The binder covered a largely helical surface of the UPF0122 protein Selsp_1448, where leucine and phenylalanine side chains lie among acidic ones. The designs were variants of an 83-residue helical minibinder.

Target sequence: MLERLFHLAELFDMYGMLLTEKQRRCLELHLFGDFSLAEVGEAVGVSRQAAYDIIHRSEQALEGYEEKLGLLRRLAKEHEELAAIGEAIRKLRTEENDAAIEAVLQRISRLLGAQREVQHDF

Starting binder sequence: SGYGPADPIALRDYLREKEGRITPTLMRFLIVAVKQIVHSMDRLEDRVDFLKMVKEENPELLANARKKYANDPIMREAFAGVN

The predicted pose of the binder on its target:
């Protein structure tokens, strides 16, 4: 149950722009805002049943986009590969090449999507 | 309930996996998950221990949950046991 809800949140981050504004609003209120279906209906101006139908179809749409496009799955795979490359390169570090290794690791960190900060824990 | 009991260990593991990669959307979802987990527990001591773990793993998440659920009696009681 919790794992599915985390998955829906990730799908929403990836594909939420492909939903209509009403679909996004209903999902945001219900999943992220802790609104009951009745409360969602009040906020959006629809019945409780209509809110359920909109949310259900929106979840199906998000799953369908991932089924067709696989962008979330691809990014997860690329993240795993880059992390493994970074680890392998870290093992090659010597006093003579430390600066070059660090520069490569910083480029890998940018590709992993980590914000550039004082953090160096990839 | 319609969503069933949430798993505090699963949340801890997720927070550790996602360290530094929690988007604002994901943060909003996690705030709700914290409330759901607290409500799924029967004992105050367990609720307090869970929130202490959340504080250790992600202080921002704890602070946001405290703010959002300030008026929830169960959450208020549990937060009173957390510094």
């Amino acid at each position: 149950m919790l794992e599915r809800l985390f998955h829906l949140a990730e799908l929403f981050d990836m594909y939420g722009m492909l939903l209509t504004e009403k679909q996004r609003r209903c999902l945001e209120l219900h999943l992220f805002g802790d609104f009951s279906l009745a409360e969602v209906g009040e906020a959006v101006g629809v019945s409780r049943q209509a809110a359920y139908d909109i949310i259900h179809r929106s979840e199906q749409a998000l799953e369908g986009y991932e089924e067709k496009l696989g962008l979330l799955r691809r990014l997860a795979k690329e993240h795993e590969e880059l992390a493994a490359i970074g680890e392998a390169i870290r093992k090659l570090r010597t006093e003579e090449n430390d600066a070059a290794i660090e520069a490569v690791l910083q480029r890998i960190s940018r590709l992993l999507g980590a914000q550039r900060e004082v953090q160096h824990d990839f | 309930s319609g969503y069933g009991p949430a798993d505090p260990i699963a949340l801890r593991d997720y927070l550790r996996e996602k360290e530094g990669r929690i988007t604002p959307t994901l943060m909003r979802f996690l705030i709700v998950a914290v409330k759901q987990i607290v409500h799924s527990m029967d004992r105050l001591e367990d609720r307090v221990d869970f929130l202490k773990m959340v504080k250790e793993e992600n202080p921002e998440l704890l602070a946001n949950a405290r703010k959002k659920y300030a008026n929830d009696p169960i959450m208020r009681e549990a937060f009173a046991g957390v510094n």

The site took in the target's N-terminal helix from L2 to D13, the stretch from L31 to D34, and H79, R116 and F122 further along the chain. All structures and binding outcomes described here were computed, and none was measured. Each design was made from, and compared with, the best so far, called the working design. At first this was the starting binder, which could not be placed on the target with confidence. Below, residues belong to the binder unless identified as the target's.

## Design 1: T25V/L26I/F29L

The substitutions T25V/L26I/F29L, all in helix 2, left the ranking about where it was. They removed a hydroxyl, moved a side-chain branch and replaced an aromatic ring, but the binder's placement remained uncertain. The starting sequence was retained.

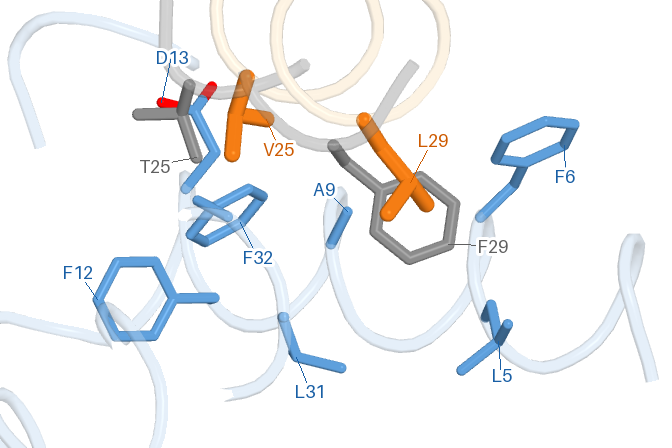
F29L and T25V are shown with target L5, F6, A9, D13 and F32, with old side chains in gray, new ones in orange and target residues in blue. In every panel, a dashed line is a polar contact in that particular model; the discussion ignores those that don't recur across predictions.

## Design 2: L30N

L30N ranked worse and was discarded. Neither version had a dependable binding mode, so contacts could not explain the loss. Asparagine is polar and a poorer helix former than leucine, and may have weakened a hydrophobic face of helix 2.

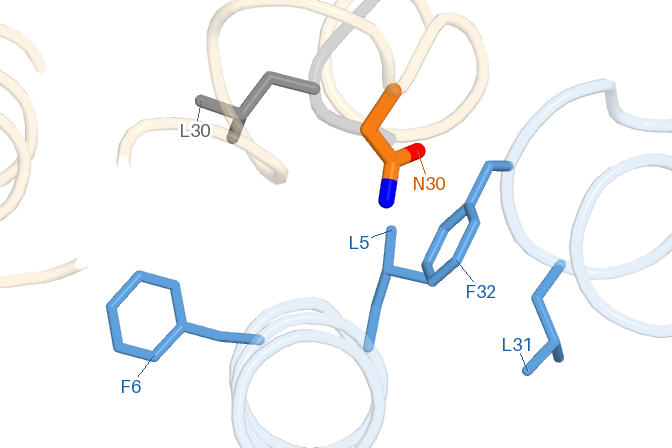
L30N is shown with target L5, F6, L31 and F32.

## Design 3: F29L

On its own, F29L made no appreciable difference to the prediction and was not kept. Exchanging the ring for a smaller aliphatic group in helix 2 still left the binder without a defined position.

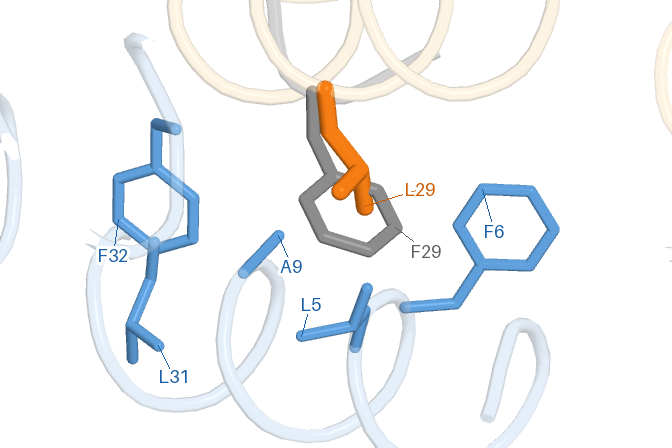
F29L appears with target L5, F6, A9, L31 and F32.

## Design 4: A10T

A10T came out level with the working design, which stayed unchanged. Adding a small, branched, polar side chain to helix 1 did not resolve how the binder sat on the target.

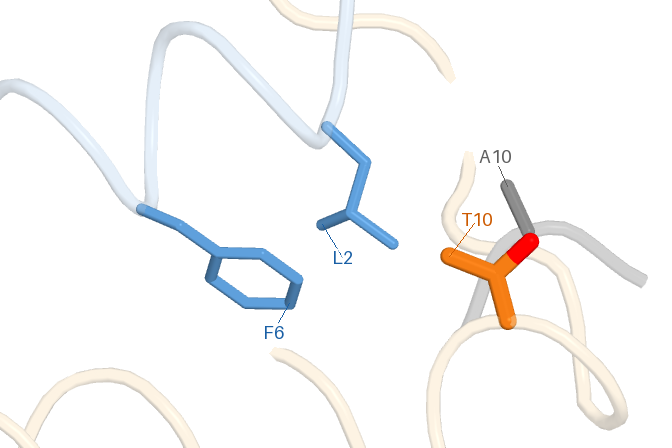
A10T is drawn with target L2 and F6.

## Design 5: L11S

The calculation disfavored L11S, and it was dropped. There were no trustworthy contacts to compare, although serine would remove nonpolar bulk from helix 1 that might support either the fold or an interface.

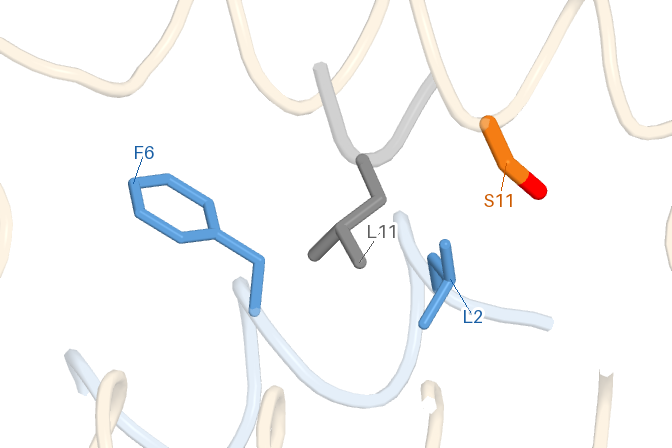
L11S is shown with target L2 and F6.

## Design 6: A33I

A33I ranked far better and became the working design. The binder now took up a well-defined position, with I33 in helix 2 resting against target L2. Isoleucine reaches further than alanine and offers more nonpolar surface, so it plausibly completed a hydrophobic patch matching the start of the target's first helix.

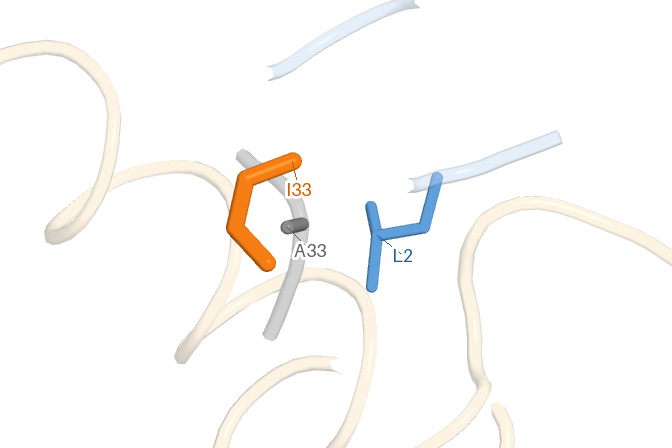
A33I is drawn beside target L2.

## Design 7: I22W

I22W was expected to hurt greatly and was rejected. The loop residue I22 had only grazed target R116, yet with tryptophan there the binder could no longer be placed reliably. The large indole may have crowded the interface edge or distorted the loop leading into helix 2.

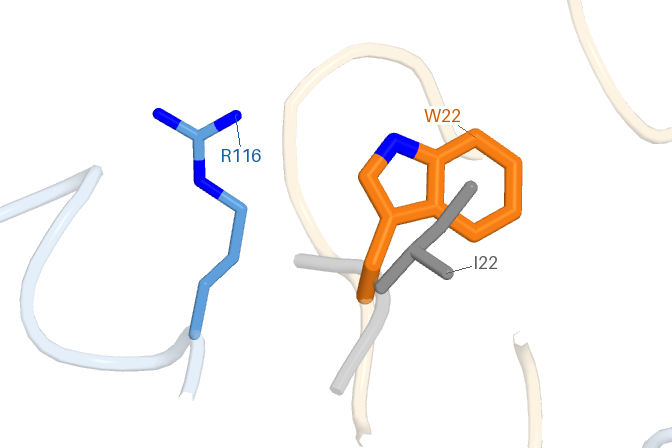
I22W appears with target R116.

## Design 8: R21Q/F29L

R21Q/F29L came out ahead in the prediction and was carried forward. In the loop, R21 had lain against target H79 and hydrogen-bonded to it, whereas Q21 met target R116. In helix 2, L29 kept the phenylalanine's contacts with target L5, F6 and F32 but gave up target A9, which T25 now reached.

L26 and I33 also closed on target F6, while L11 left it and Y14 lost its contact and hydrogen bond with target E10. The smaller leucine may have let helix 2 settle more closely, and glutamine removed a positive charge near target R116. Neither substitution was tested alone in this background, so neither could be given the credit.

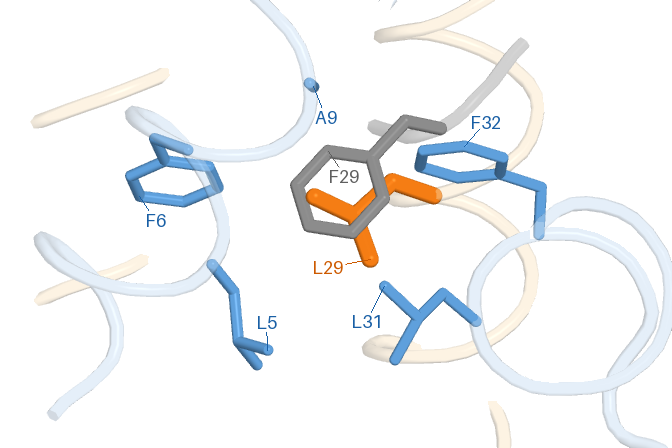
F29L is shown among target L5, F6, A9, L31 and F32.

## Design 9: Y3L/Y14D/R28K

With Y3L/Y14D/R28K the modelled interface deteriorated, and the working design stood. L3, in the N-terminal loop, still touched target L5 but lacked the tyrosine's hydrogen bond to the backbone of target L31. D14 in helix 1 stayed against target F6, placing a charge beside a nonpolar ring. K28 in helix 2 retained target F32 but lost the salt bridge to target E28.

Elsewhere, I33 parted from target F6 and the G20 backbone gained a hydrogen bond to target R116. Any of the substitutions could have caused the decline.

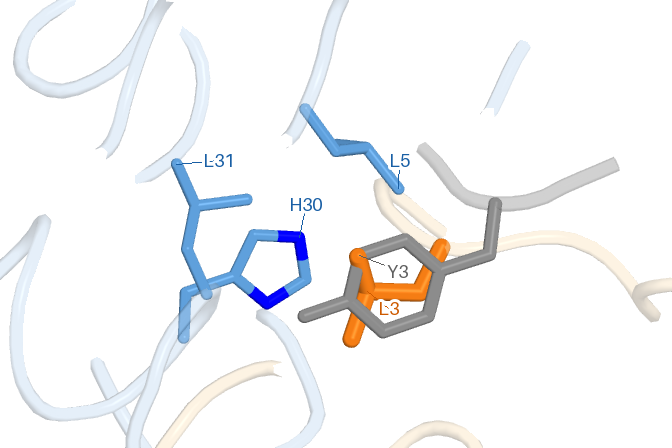
Y3L is drawn with target L5, H30 and L31.

## Design 10: L29V

L29V fell far behind in the prediction and was set aside. Valine still touched target L5, F6 and F32, but the binder shifted. K18 formed a salt bridge with target E10, Q21 reached target H79, and T23 replaced T25 against target D13. The shorter, β-branched side chain probably filled the hydrophobic site less well, a cost that the new peripheral contacts did not appear to offset.

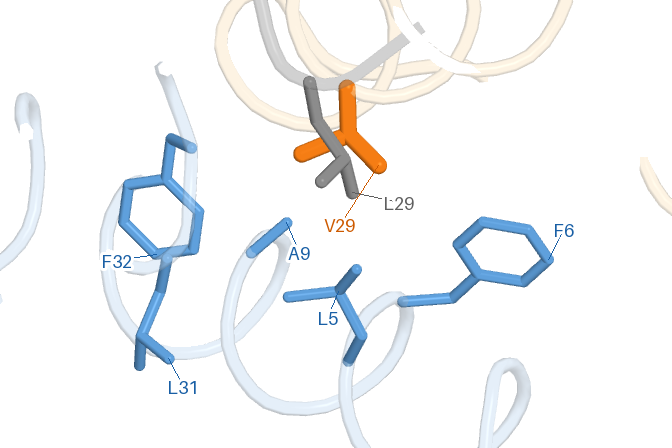
L29V appears among target L5, F6, A9, L31 and F32.

## Design 11: Y3W

Y3W ranked about the same and was not adopted. Tryptophan kept the loop's contact with target L5 and lay against target L31 instead of hydrogen-bonding to its backbone, while the G20 backbone gained a hydrogen bond to target R116. These gains and losses may have roughly cancelled.

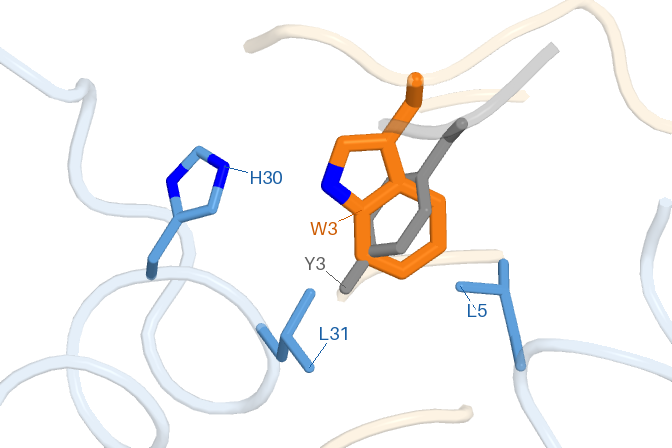
Y3W is shown with target L5, H30 and L31.

## Design 12: D7S/G20S/L26P

D7S/G20S/L26P was strongly disfavored by the calculation and went no further. D7 in helix 1 and G20 in the loop had only brushed target L2 and R116, respectively, while L26 had rested on target F6. Afterwards no reliable placement remained. Proline lacks a backbone NH and could have disturbed helix 2, although its effect was not isolated.

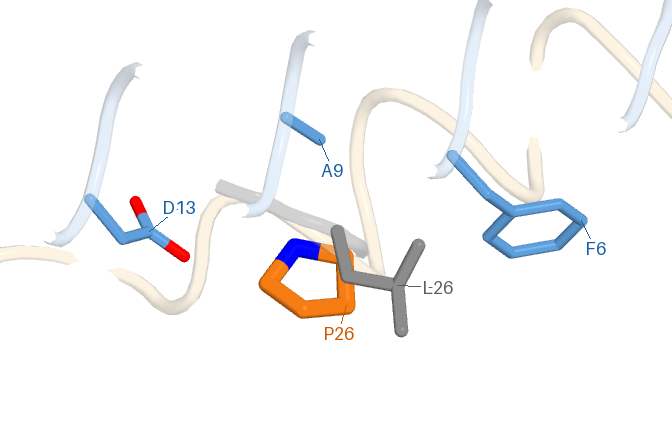
L26P is drawn with target F6, A9 and D13.

## Design 13: G20K/R28Y

G20K/R28Y ranked far worse and was discarded. The binding mode became uncertain. Tyrosine could not reproduce the salt bridge to target E28 that R28 had made while lying on target F32, and lysine replaced a flexible loop glycine with a positive charge near target R116. Either change, or both, might have been responsible.

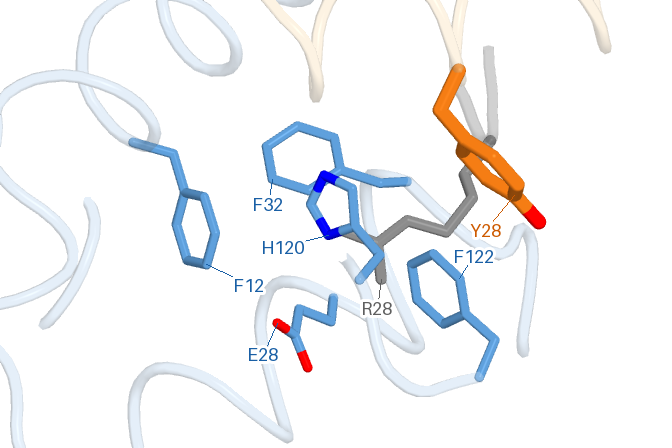
R28Y appears with target F12, E28, F32, H120 and F122.

## Design 14: Q21D

Q21D came out behind in the prediction, so glutamine was retained. Aspartate preserved the loop's contact with target R116 and even added a salt bridge to it, so the contacts did not account for the result. One possibility is that the ion pair failed to repay the cost of stripping water from its charges.

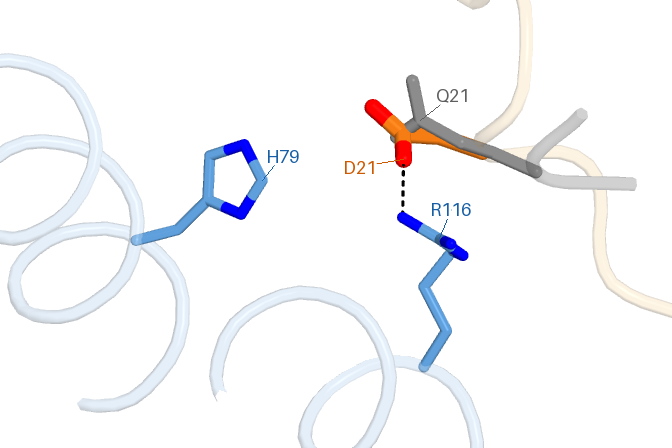
Q21D is shown with target H79 and R116.

## Design 15: G4V/R28Y

The modelled interface deteriorated sharply with G4V/R28Y, which was rejected. G4 in the N-terminal loop had made only glancing contact with target M1, whereas R28 had engaged target E28 and F32; the variant had no well-defined position. A second large loss involving R28Y cast suspicion on it, but both designs also replaced a loop glycine.

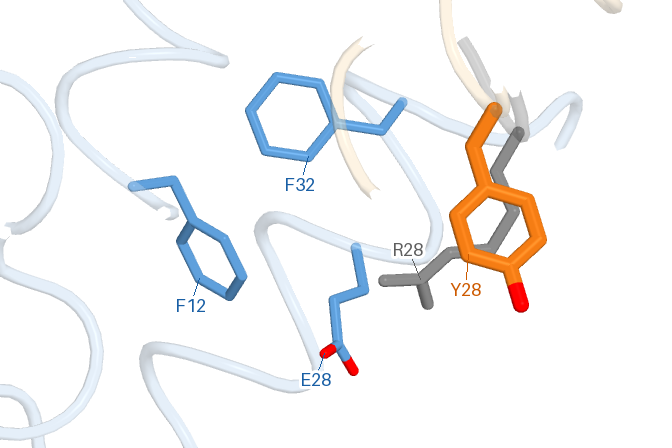
R28Y is drawn with target F12, E28 and F32.

## Design 16: A10L/I37F/N64H

The calculation favored A10L/I37F/N64H, which became the working design. F37 in helix 2 lay against target L2 and H64 in helix 4 against target F122, where neither predecessor had made a persistent contact. L10 in helix 1, like the alanine, only skimmed target L2. Y3 also reached target M1, and the G20 backbone hydrogen-bonded to target R116. Larger side chains probably extended the covered surface, but their individual contributions were unresolved.

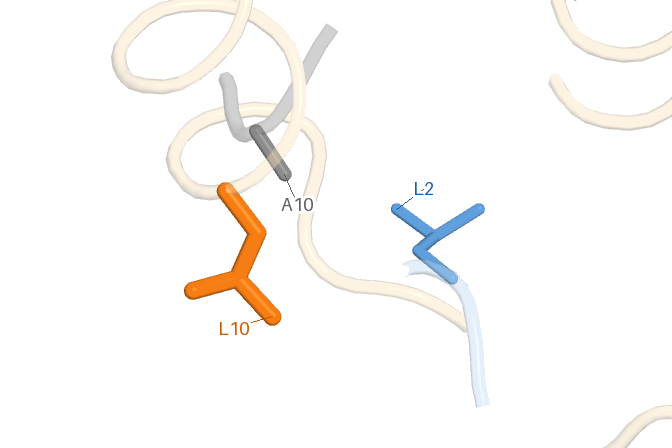
A10L appears beside target L2.

## Design 17: P8V

P8V was expected to help and was carried forward. Neither proline nor valine at this helix 1 position made lasting contact with the target. However, L10 now settled against target L2 and E3, and T23 against target D13, while L26 left target F6. The benefit was presumably indirect, perhaps because removing the proline ring let the start of helix 1 adjust.

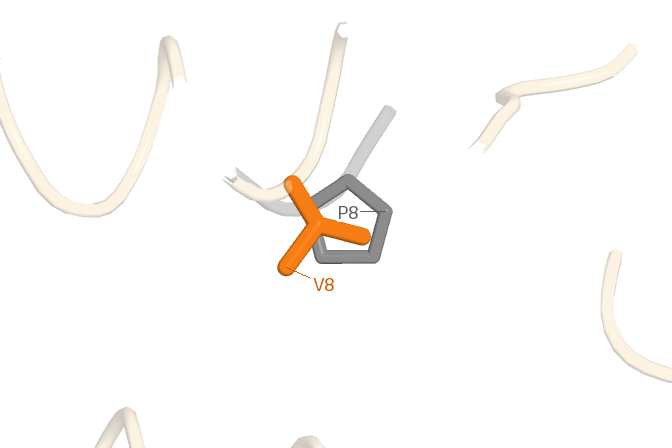
P8V is shown with no target residue near enough to be drawn.

## Design 18: L29W

L29W ranked far worse, and leucine was kept. Tryptophan retained target L5 and F32 and reached target A9 and L31, but lost target F6. The hydrogen bond to target D34 also passed from Y69 to Q36. Together with the valine result, this suggested a site selective for size and shape, which accommodated leucine or phenylalanine but suited neither a shorter branch nor a bulky indole.

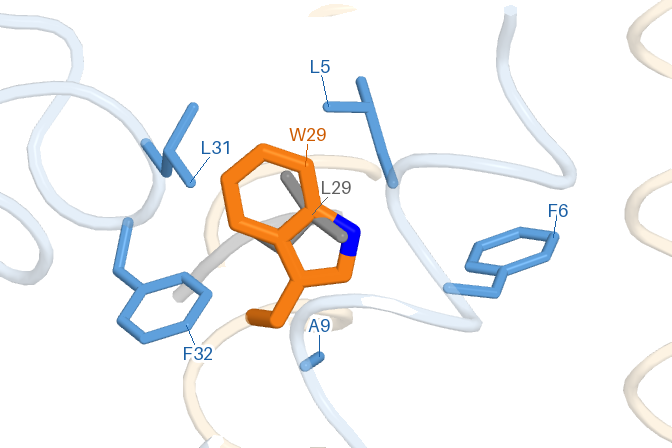
L29W is drawn among target L5, F6, A9, L31 and F32.

## Design 19: L10K

L10K left the prediction essentially unchanged and was not adopted. Lysine exchanged the leucine's packing against target L2 and E3 for a salt bridge with target E3, and T23 no longer rested against target D13. Lying near both a nonpolar and an acidic residue, this helix 1 position seemed able to use either chemistry.

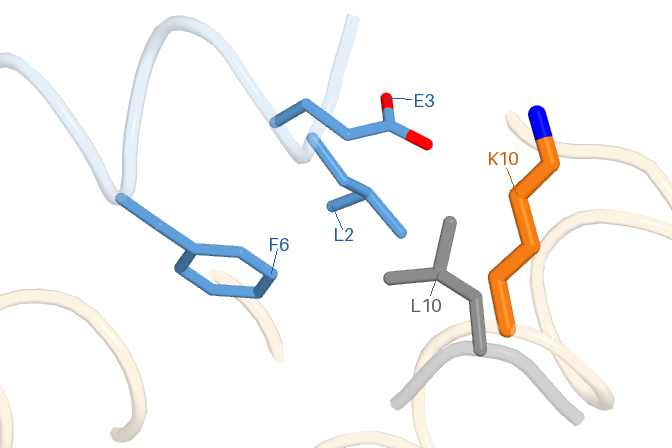
L10K appears with target L2, E3 and F6.

## The resulting interface

Design 17 was the best overall and ranked far better than the start, carrying P8V/A10L/R21Q/F29L/A33I/I37F/N64H.

Final binder sequence: SGYGPADVILLRDYLREKEGQITPTLMRLLIVIVKQFVHSMDRLEDRVDFLKMVKEENPELLAHARKKYANDPIMREAFAGVN

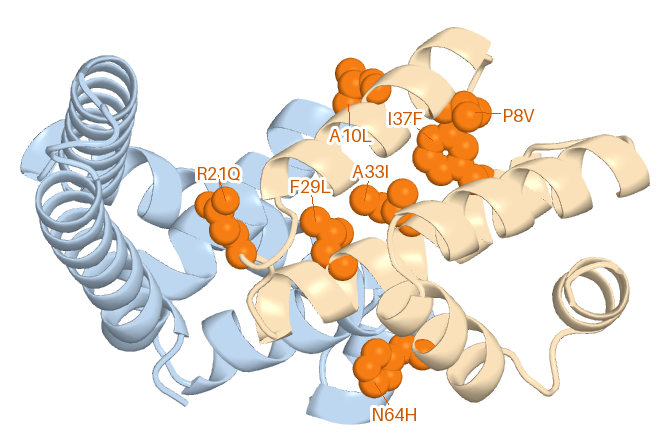
The whole final complex is shown with the target in pale blue, the binder in pale orange and the side chains that differ from the start as orange spheres.

The predictions favored a binder that laid a hydrophobic face of helix 2 across target L2, L5, F6 and F32. In the confidently modelled final complex, L29, L30, I33 and F37 formed that face, flanked by Y3, L10 and Y14. The clearest preferences were for isoleucine over alanine at position 33, and for leucine over valine or tryptophan at position 29.

Around this core, polar and basic side chains met the target's acids. K18 paired with target E10, T23 and T25 hydrogen-bonded to target D13, and K35 and Y69 engaged target D34. T25 also nestled against target A9, F12 and F32. R28 lay on target F32, and every design replacing it ranked lower, although always alongside other substitutions.

The calculation tolerated tyrosine or tryptophan at position 3 and leucine or lysine at position 10, and preferred valine to proline at position 8. It disfavored tryptophan at position 22, aspartate at position 21 and, in the starting background, small polar replacements for L11 and L30. Less directly, it argued against proline at position 26 and against replacing the loop glycines G4 and G20. Overall, the predictions favored closely fitted hydrophobic side chains, while an added salt bridge was not in itself enough to improve the ranking.